# Fitting a minibinder to a bacterial GIY-YIG domain-containing protein

The surface this binder covers is the edge of a β-sheet, flanked by helices and short loops. It belongs to a bacterial GIY-YIG domain-containing protein and offers exposed backbone groups, nonpolar patches and several charges. The 67-residue minibinder meets it with helices 1 and 2.

Target sequence: MDDCARAGEAADGSAHGAALSEWSLYVLETAQGRLYTGISTDVARRLSEHEGGKRGARALRGKGPLTLCYQQVVGDRSRALKLEYRVKQLSVAAKRRLIAGELALDSLLGES

Starting binder: NSEKAYQRYRRLAKRAQAIAEKQGLSLEKIVRAADALNLIYRALQALGLPTIDEKFVEKLVEYFKKQ

A model of the two together, with the target as the first chain:
């Protein structure tokens, strides 16, 4: 892959977290009330990127202030990607249940 | 119901973040405070205990400022 050359560098400071396979799933709310789901090895850094620069998600540009509504450490990158996919498919009501503690994140993968 | 629980939590989370920003907490501390708030809120709800209020939120942010 043409992007592989950047994988071995600590260019954004997240390489140490990725090397430890400690990913978090998070949910943000925009000023307009829209929910955004993401994964990161460093939620504080990622939130800074979303708030202030072109390195953040394009969908969040100009949507601040952003409120961190949910965060949970979820494990390695593969598990985080699966959970991100499942959470993005949830209805708004189900995302709100997740945030309020009425829906368990692990239940989305069918794990006991 | 779930909508009322969500709106109550949302107001607390926004207040925590606003207080933390005005007090100059680093973004890392803001994230830690938000995570703790969410965990505590969910635990109280699961146990059927009274919800937290804005005064608790103020104290929680102060705690993380000193960390």
């Amino acid at each position: 892959m043409d992007d592989c050359a950047r994988a071995g560098e600590a260019a954004d400071g997240s390489a140490h977290g990725a090397a430890l396979s400690e990913w978090s799933l998070y949910v943000l709310e925009t000023a307009q009330g829209r929910l955004y789901t993401g994964i990161s090895t460093d939620v504080a850094r990622r939130l800074s990127e979303h708030e202030g620069g072109k390195r953040g998600a394009r969908a969040l540009r100009g949507k601040g202030p952003l409120t961190l509504c949910y965060q949970q450490v979820v494990g390695d990158r593969s598990r985080a990607l699966k959970l991100e996919y499942r959470v993005k498919q949830l209805s708004v009501a189900a995302k709100r249940r997740l945030i309020a503690g009425e829906l368990a994140l692990d239940s989305l993968l069918g794990e006991s | 119901n779930s909508e009322k629980a969500y709106q109550r939590y949302r107001r607390l989370a926004k207040r925590a973040q606003a207080i933390a920003e005005k007090q100059g907490l680093s973004l890392e501390k803001i994230v830690r405070a938000a995570d703790a708030l969410n965990l505590i809120y969910r635990a109280l709800q699961a146990l059927g205990l009274p919800t937290i209020d804005e005064k608790f939120v103020e104290k929680l942010v102060e705690y993380f400022k000193k960390q």

Every structure and outcome here is a computed prediction, not an experimental measurement. Each round mutates the current lead, meaning the best binder so far, and is judged against it.

## The target's edge strand and the face of helix 2

Q: In round 1, do Q to V at position 17 and A to P at position 34 tighten or loosen the modelled complex?

A: They loosen it, so the starting design remains the lead. Originally, Q17 in helix 1 hydrogen-bonds to the backbone of target L66 and L68, while A34 in helix 2 rests on L68. The variant cannot be placed reliably. Valine's side chain cannot hydrogen-bond and proline disrupts helices, so either could be responsible.

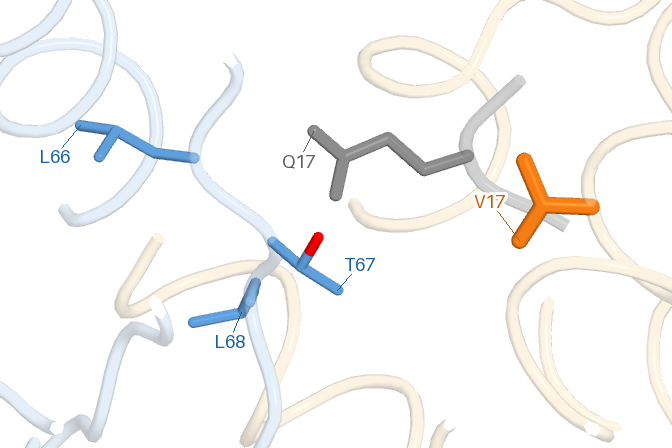
Q to V at position 17, overlaid on the earlier pose, with the old side chain gray, the new one orange and target L66, T67 and L68 blue. Dashes in these pictures mark polar contacts in a single prediction; a bond that most other predictions lack is treated as absent in the text.

Q: In round 2, would Y to F at position 41 change predicted binding?

A: Yes, it is predicted to be stronger, and this variant becomes the lead. Tyrosine only grazes target A100, whereas phenylalanine settles against it. Removing the hydroxyl probably suits this small nonpolar patch.

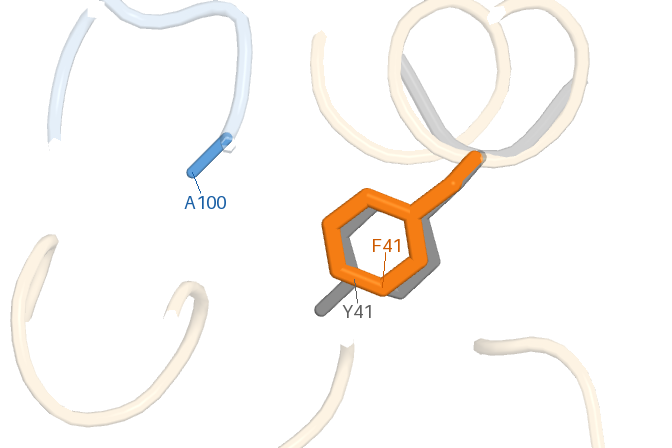
Y to F at position 41, beside target A100.

Q: In round 3, does E to W at position 28 undermine the lead's predicted binding or build on it?

A: It undermines it severely and is dropped. Binder E28 only brushes target A44, yet with tryptophan no dependable binding arrangement emerges. The bulky ring may not fit beside that target helix.

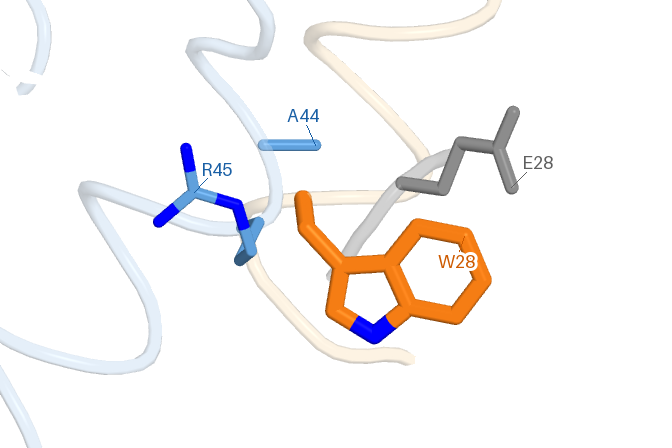
E to W at position 28, near target A44 and R45.

Q: In round 4, is the version with V to A at position 31 expected to bind better than the lead?

A: No, it is expected to be far poorer, so valine stays. V31 nestles among target V43, A44 and L68, while the alanine variant's placement is uncertain. Alanine likely leaves this hydrophobic cluster underfilled.

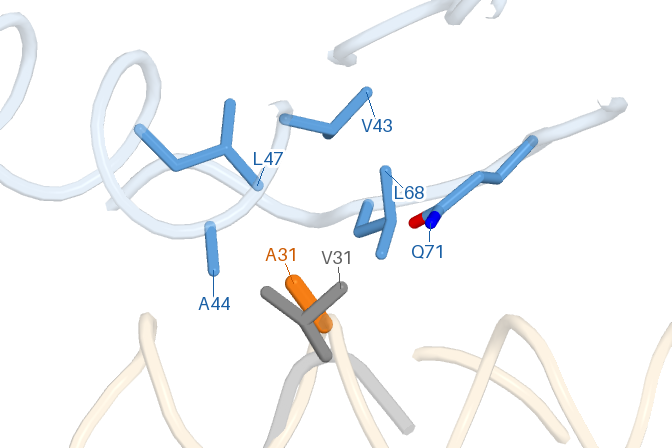
V to A at position 31, with target V43, A44, L47 and L68.

Q: In round 5, do L to Y at position 27 and L to I at position 44 tighten or loosen the modelled complex?

A: Neither; it is about as tight, and the lead stands. Tyrosine keeps leucine's contact with target S48 and adds L47, without evident benefit. Binder position 44 has no consistent target contact with either side chain.

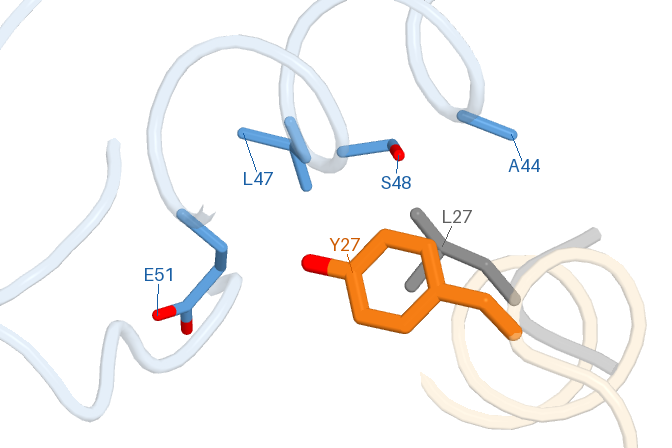
L to Y at position 27, with target A44, L47, S48 and E51.

Q: In round 6, would D to A at position 35 make the binder hold the target any differently?

A: Yes, far more strongly in the prediction, and the mutation is kept. Aspartate scarcely meets target Q71, but alanine sits against it. In helix 1, binder K14 and Q17 also gain hydrogen bonds to target T67. Alanine favors helices and avoids the cost of stripping water from a charge, which may let the whole binder seat better.

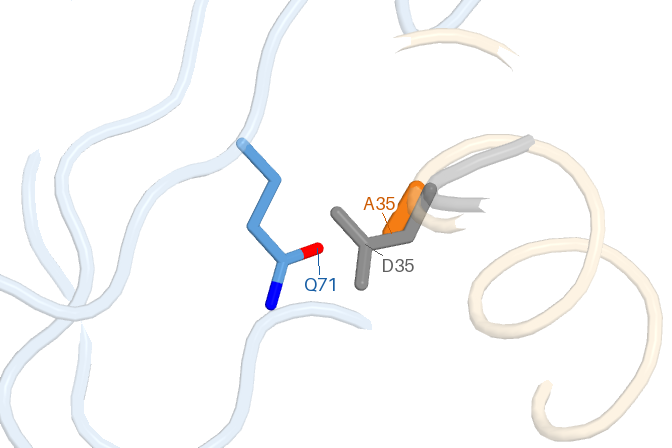
D to A at position 35, beside target Q71.

## Around the target's C-terminal helical patch

Q: In round 7, do S to E at position 2 and F to V at position 41 undermine the lead's predicted binding or build on it?

A: They undermine it badly, and neither is kept. Position 2 still touches target R97, but valine hardly reaches target A100. Binder K14 loses its hydrogen bond to target T67, and binder R42 its contact with I99. Losing the ring is a plausible cause, though the glutamate may contribute.

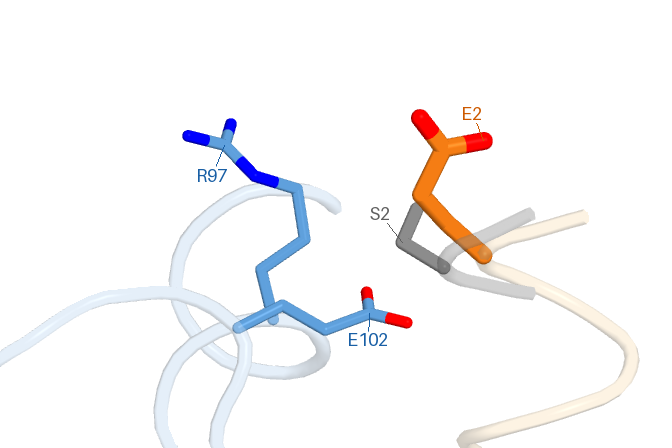
S to E at position 2, with target R97 and E102.

Q: In round 8, does E to Y at position 3 give a better predicted binder than the lead?

A: No, a poorer one, so glutamate stays. Tyrosine lies against target R96 but gives up glutamate's salt bridge to it, and binder Y9 loses its hydrogen bond to the backbone of target C69. Charge pairing seems worth more here than ring contact.

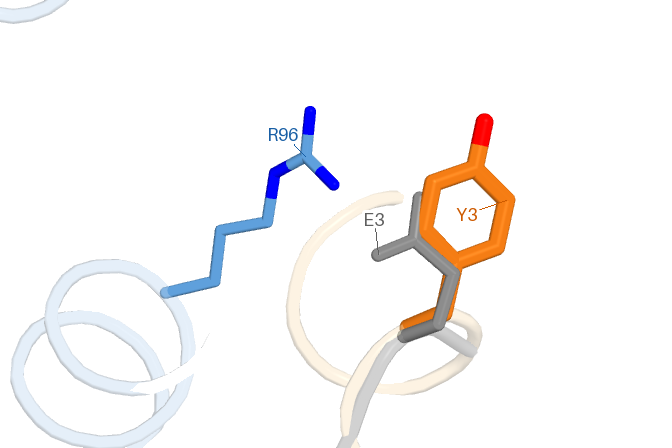
E to Y at position 3, beside target R96.

## Along the sheet edge

Q: In round 9, does A to N at position 35 tighten or loosen the modelled complex?

A: It loosens it greatly, and alanine is retained. Asparagine still contacts target Q71, but binder K14 and Q17 lose their hydrogen bonds to target T67. Since neutral asparagine and charged aspartate both fare poorly, size or polarity probably matters beyond charge alone.

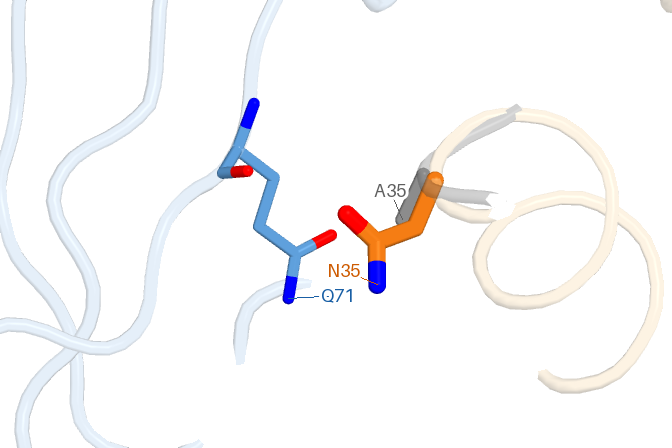
A to N at position 35, beside target Q71.

Q: In round 10, would N to S at position 38 change predicted binding?

A: No, it is essentially the same, and the lead keeps asparagine. N38 hydrogen-bonds to the backbone of target C69 and I99 and touches Y70. Serine bonds to the backbone of target Q71 instead, which may compensate.

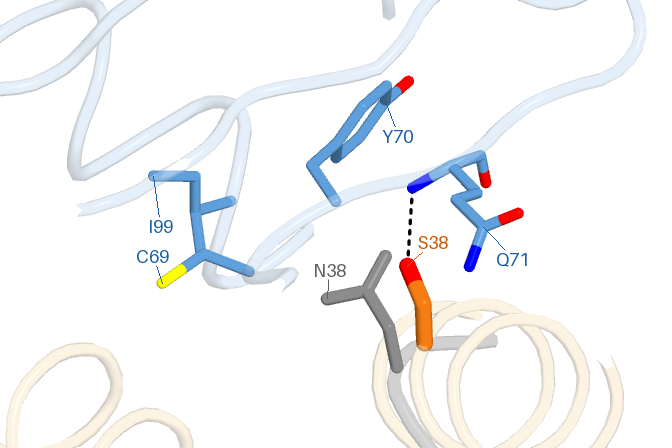
N to S at position 38, with target C69, Y70, Q71 and I99.

Q: In round 11, do Y to F at position 9 and E to R at position 21 undermine the lead's predicted binding or build on it?

A: They build on it, and both carry forward. Phenylalanine stays against target C69 and I99, though without tyrosine's backbone hydrogen bond. Binder E21 has no lasting contact, whereas arginine skims target E51, P65 and L66. A less polar ring or a positive charge near E51 could help, but the pair cannot be separated.

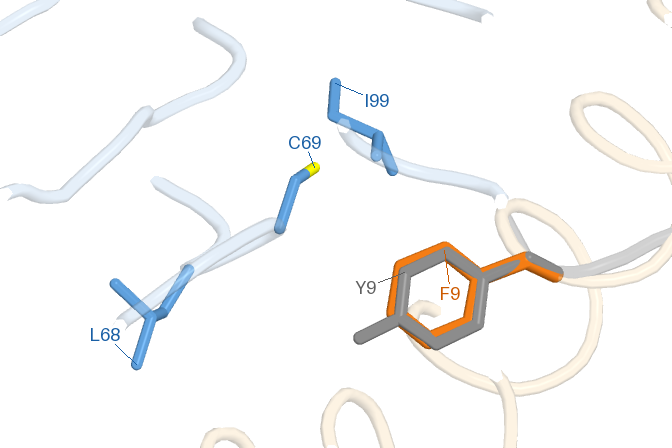
Y to F at position 9, with target L68, C69 and I99.

Q: In round 12, is the version with A to R at position 13 and A to Q at position 34 expected to bind better than the lead?

A: No, it is expected to bind less well and is set aside. Both side chains reach further than the alanines: R13 meets target T67 and C69, while Q34 adds T67 and a hydrogen bond to the L68 backbone. However, binder Y6 and K14 lose hydrogen bonds to target E29 and T67 respectively, and binder F9 leaves C69. The added bulk may displace more useful contacts.

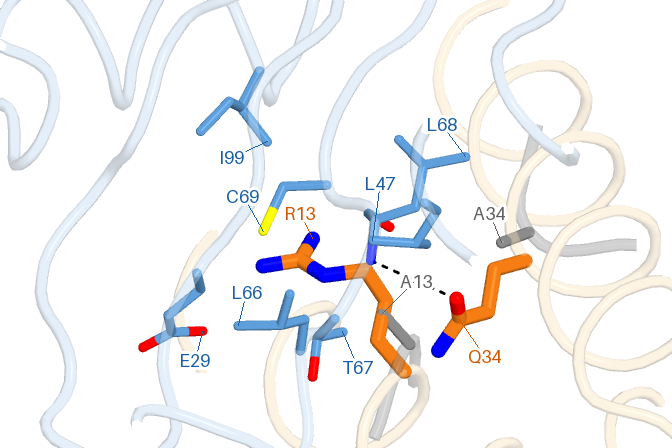
A to R at position 13 and A to Q at position 34, with target residues including E29, T67, L68 and C69.

Q: In round 13, does R to E at position 42 tighten or loosen the modelled complex?

A: It loosens it sharply, so arginine remains. R42 lies across target Y70, I99 and G101 and hydrogen-bonds to Q72 and the Q71 backbone. Glutamate retains only G101, probably because it is shorter and cannot donate hydrogen bonds.

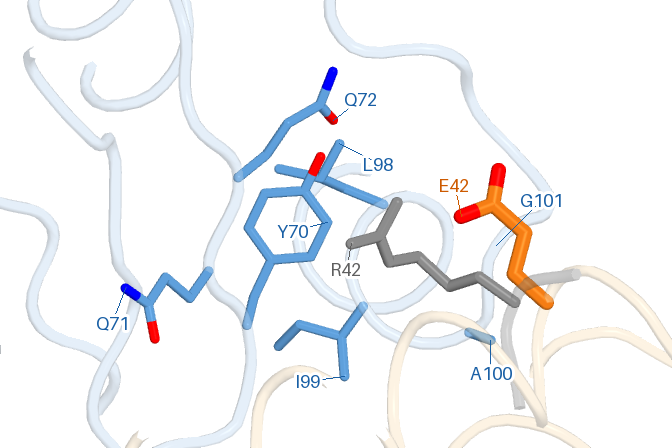
R to E at position 42, with target Y70, Q71, Q72, I99 and G101.

## The rims and middle of the interface

Q: In round 14, would L to E at position 27 and A to M at position 34 change predicted binding?

A: No, the variant is on par, and the lead is unchanged. Glutamate gives up leucine's contacts with target L47 and S48, while methionine touches target L68 as alanine does. Both positions appear to have some latitude, unless opposing effects cancel.

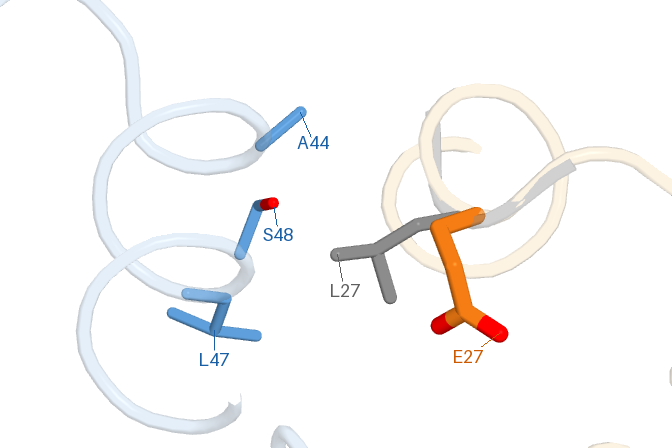
L to E at position 27, with target A44, L47 and S48.

Q: In round 15, does N to D at position 38 undermine the lead's predicted binding or build on it?

A: It undermines it heavily and is discarded. Aspartate trades the backbone hydrogen bonds to target C69 and I99 for bonding to the Q71 backbone. Serine makes that trade harmlessly, so the likely problem is negative charge close to backbone carbonyls. Binder K14 and Q17 also lose their hydrogen bonds to target T67.

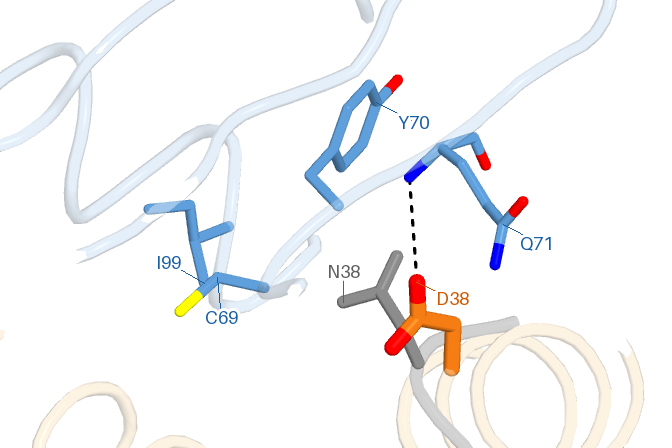
N to D at position 38, with target C69, Y70, Q71 and I99.

Q: In round 16, do S to R at position 2 and Y to L at position 6 give a better predicted binder than the lead?

A: No, a far poorer one, and the lead holds. Position 2 swaps contact with target R97 for a salt bridge to E102. Leucine still touches target R96 and I99 but lacks tyrosine's hydrogen bond to E29. Target R96 also loses its salt bridge with binder E3 and ends up near the like-charged binder R10. Either mutation could be upsetting this charge network.

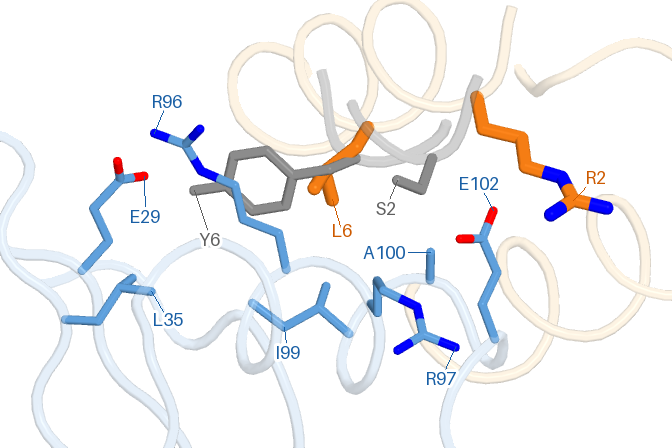
S to R at position 2 and Y to L at position 6, with target E29, R96, R97, I99 and E102.

## The whole interface

The best design is the lead from round 11, predicted to bind far better than the start. It carries Y to F at positions 9 and 41, E to R at position 21, and D to A at position 35.

Final binder: NSEKAYQRFRRLAKRAQAIARKQGLSLEKIVRAAAALNLIFRALQALGLPTIDEKFVEKLVEYFKKQ

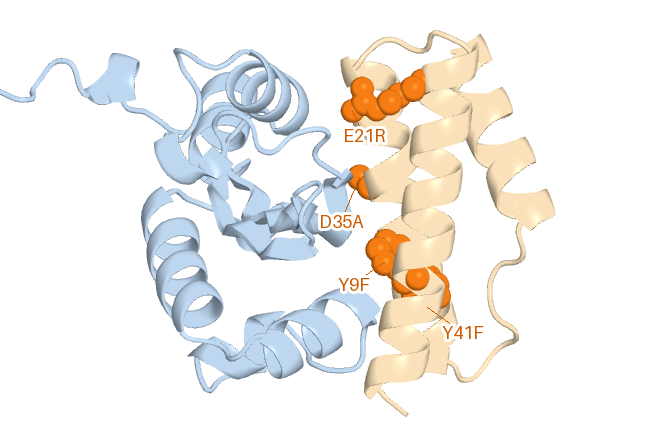
The final complex, with the target pale blue, the binder pale orange and side chains that differ from the start as orange spheres.

On binder helix 2, the predictions favor valine at 31 to fill the hydrophobic cluster, a small nonpolar alanine at 35, a neutral hydrogen-bonding residue at 38, phenylalanine at 41 and a long hydrogen-bond donor, arginine, at 42. Position 27 appears more forgiving.

On helix 1, they favor an acid at 3 to pair with target R96. The best model also has binder Y6, R10 and K14 engaging target E29, and binder Q17 bonding to target L66 and T67, although no round isolates these. Binder F9 and R21 are supported only as a pair.

The predictions argue against tryptophan's bulk at 28, a smaller side chain at 31, aspartate or asparagine at 35, and negative charge at 38 or 42. Proline at 34 is probably best avoided too, as are new contacts that come at the expense of the network around target E29 and R96.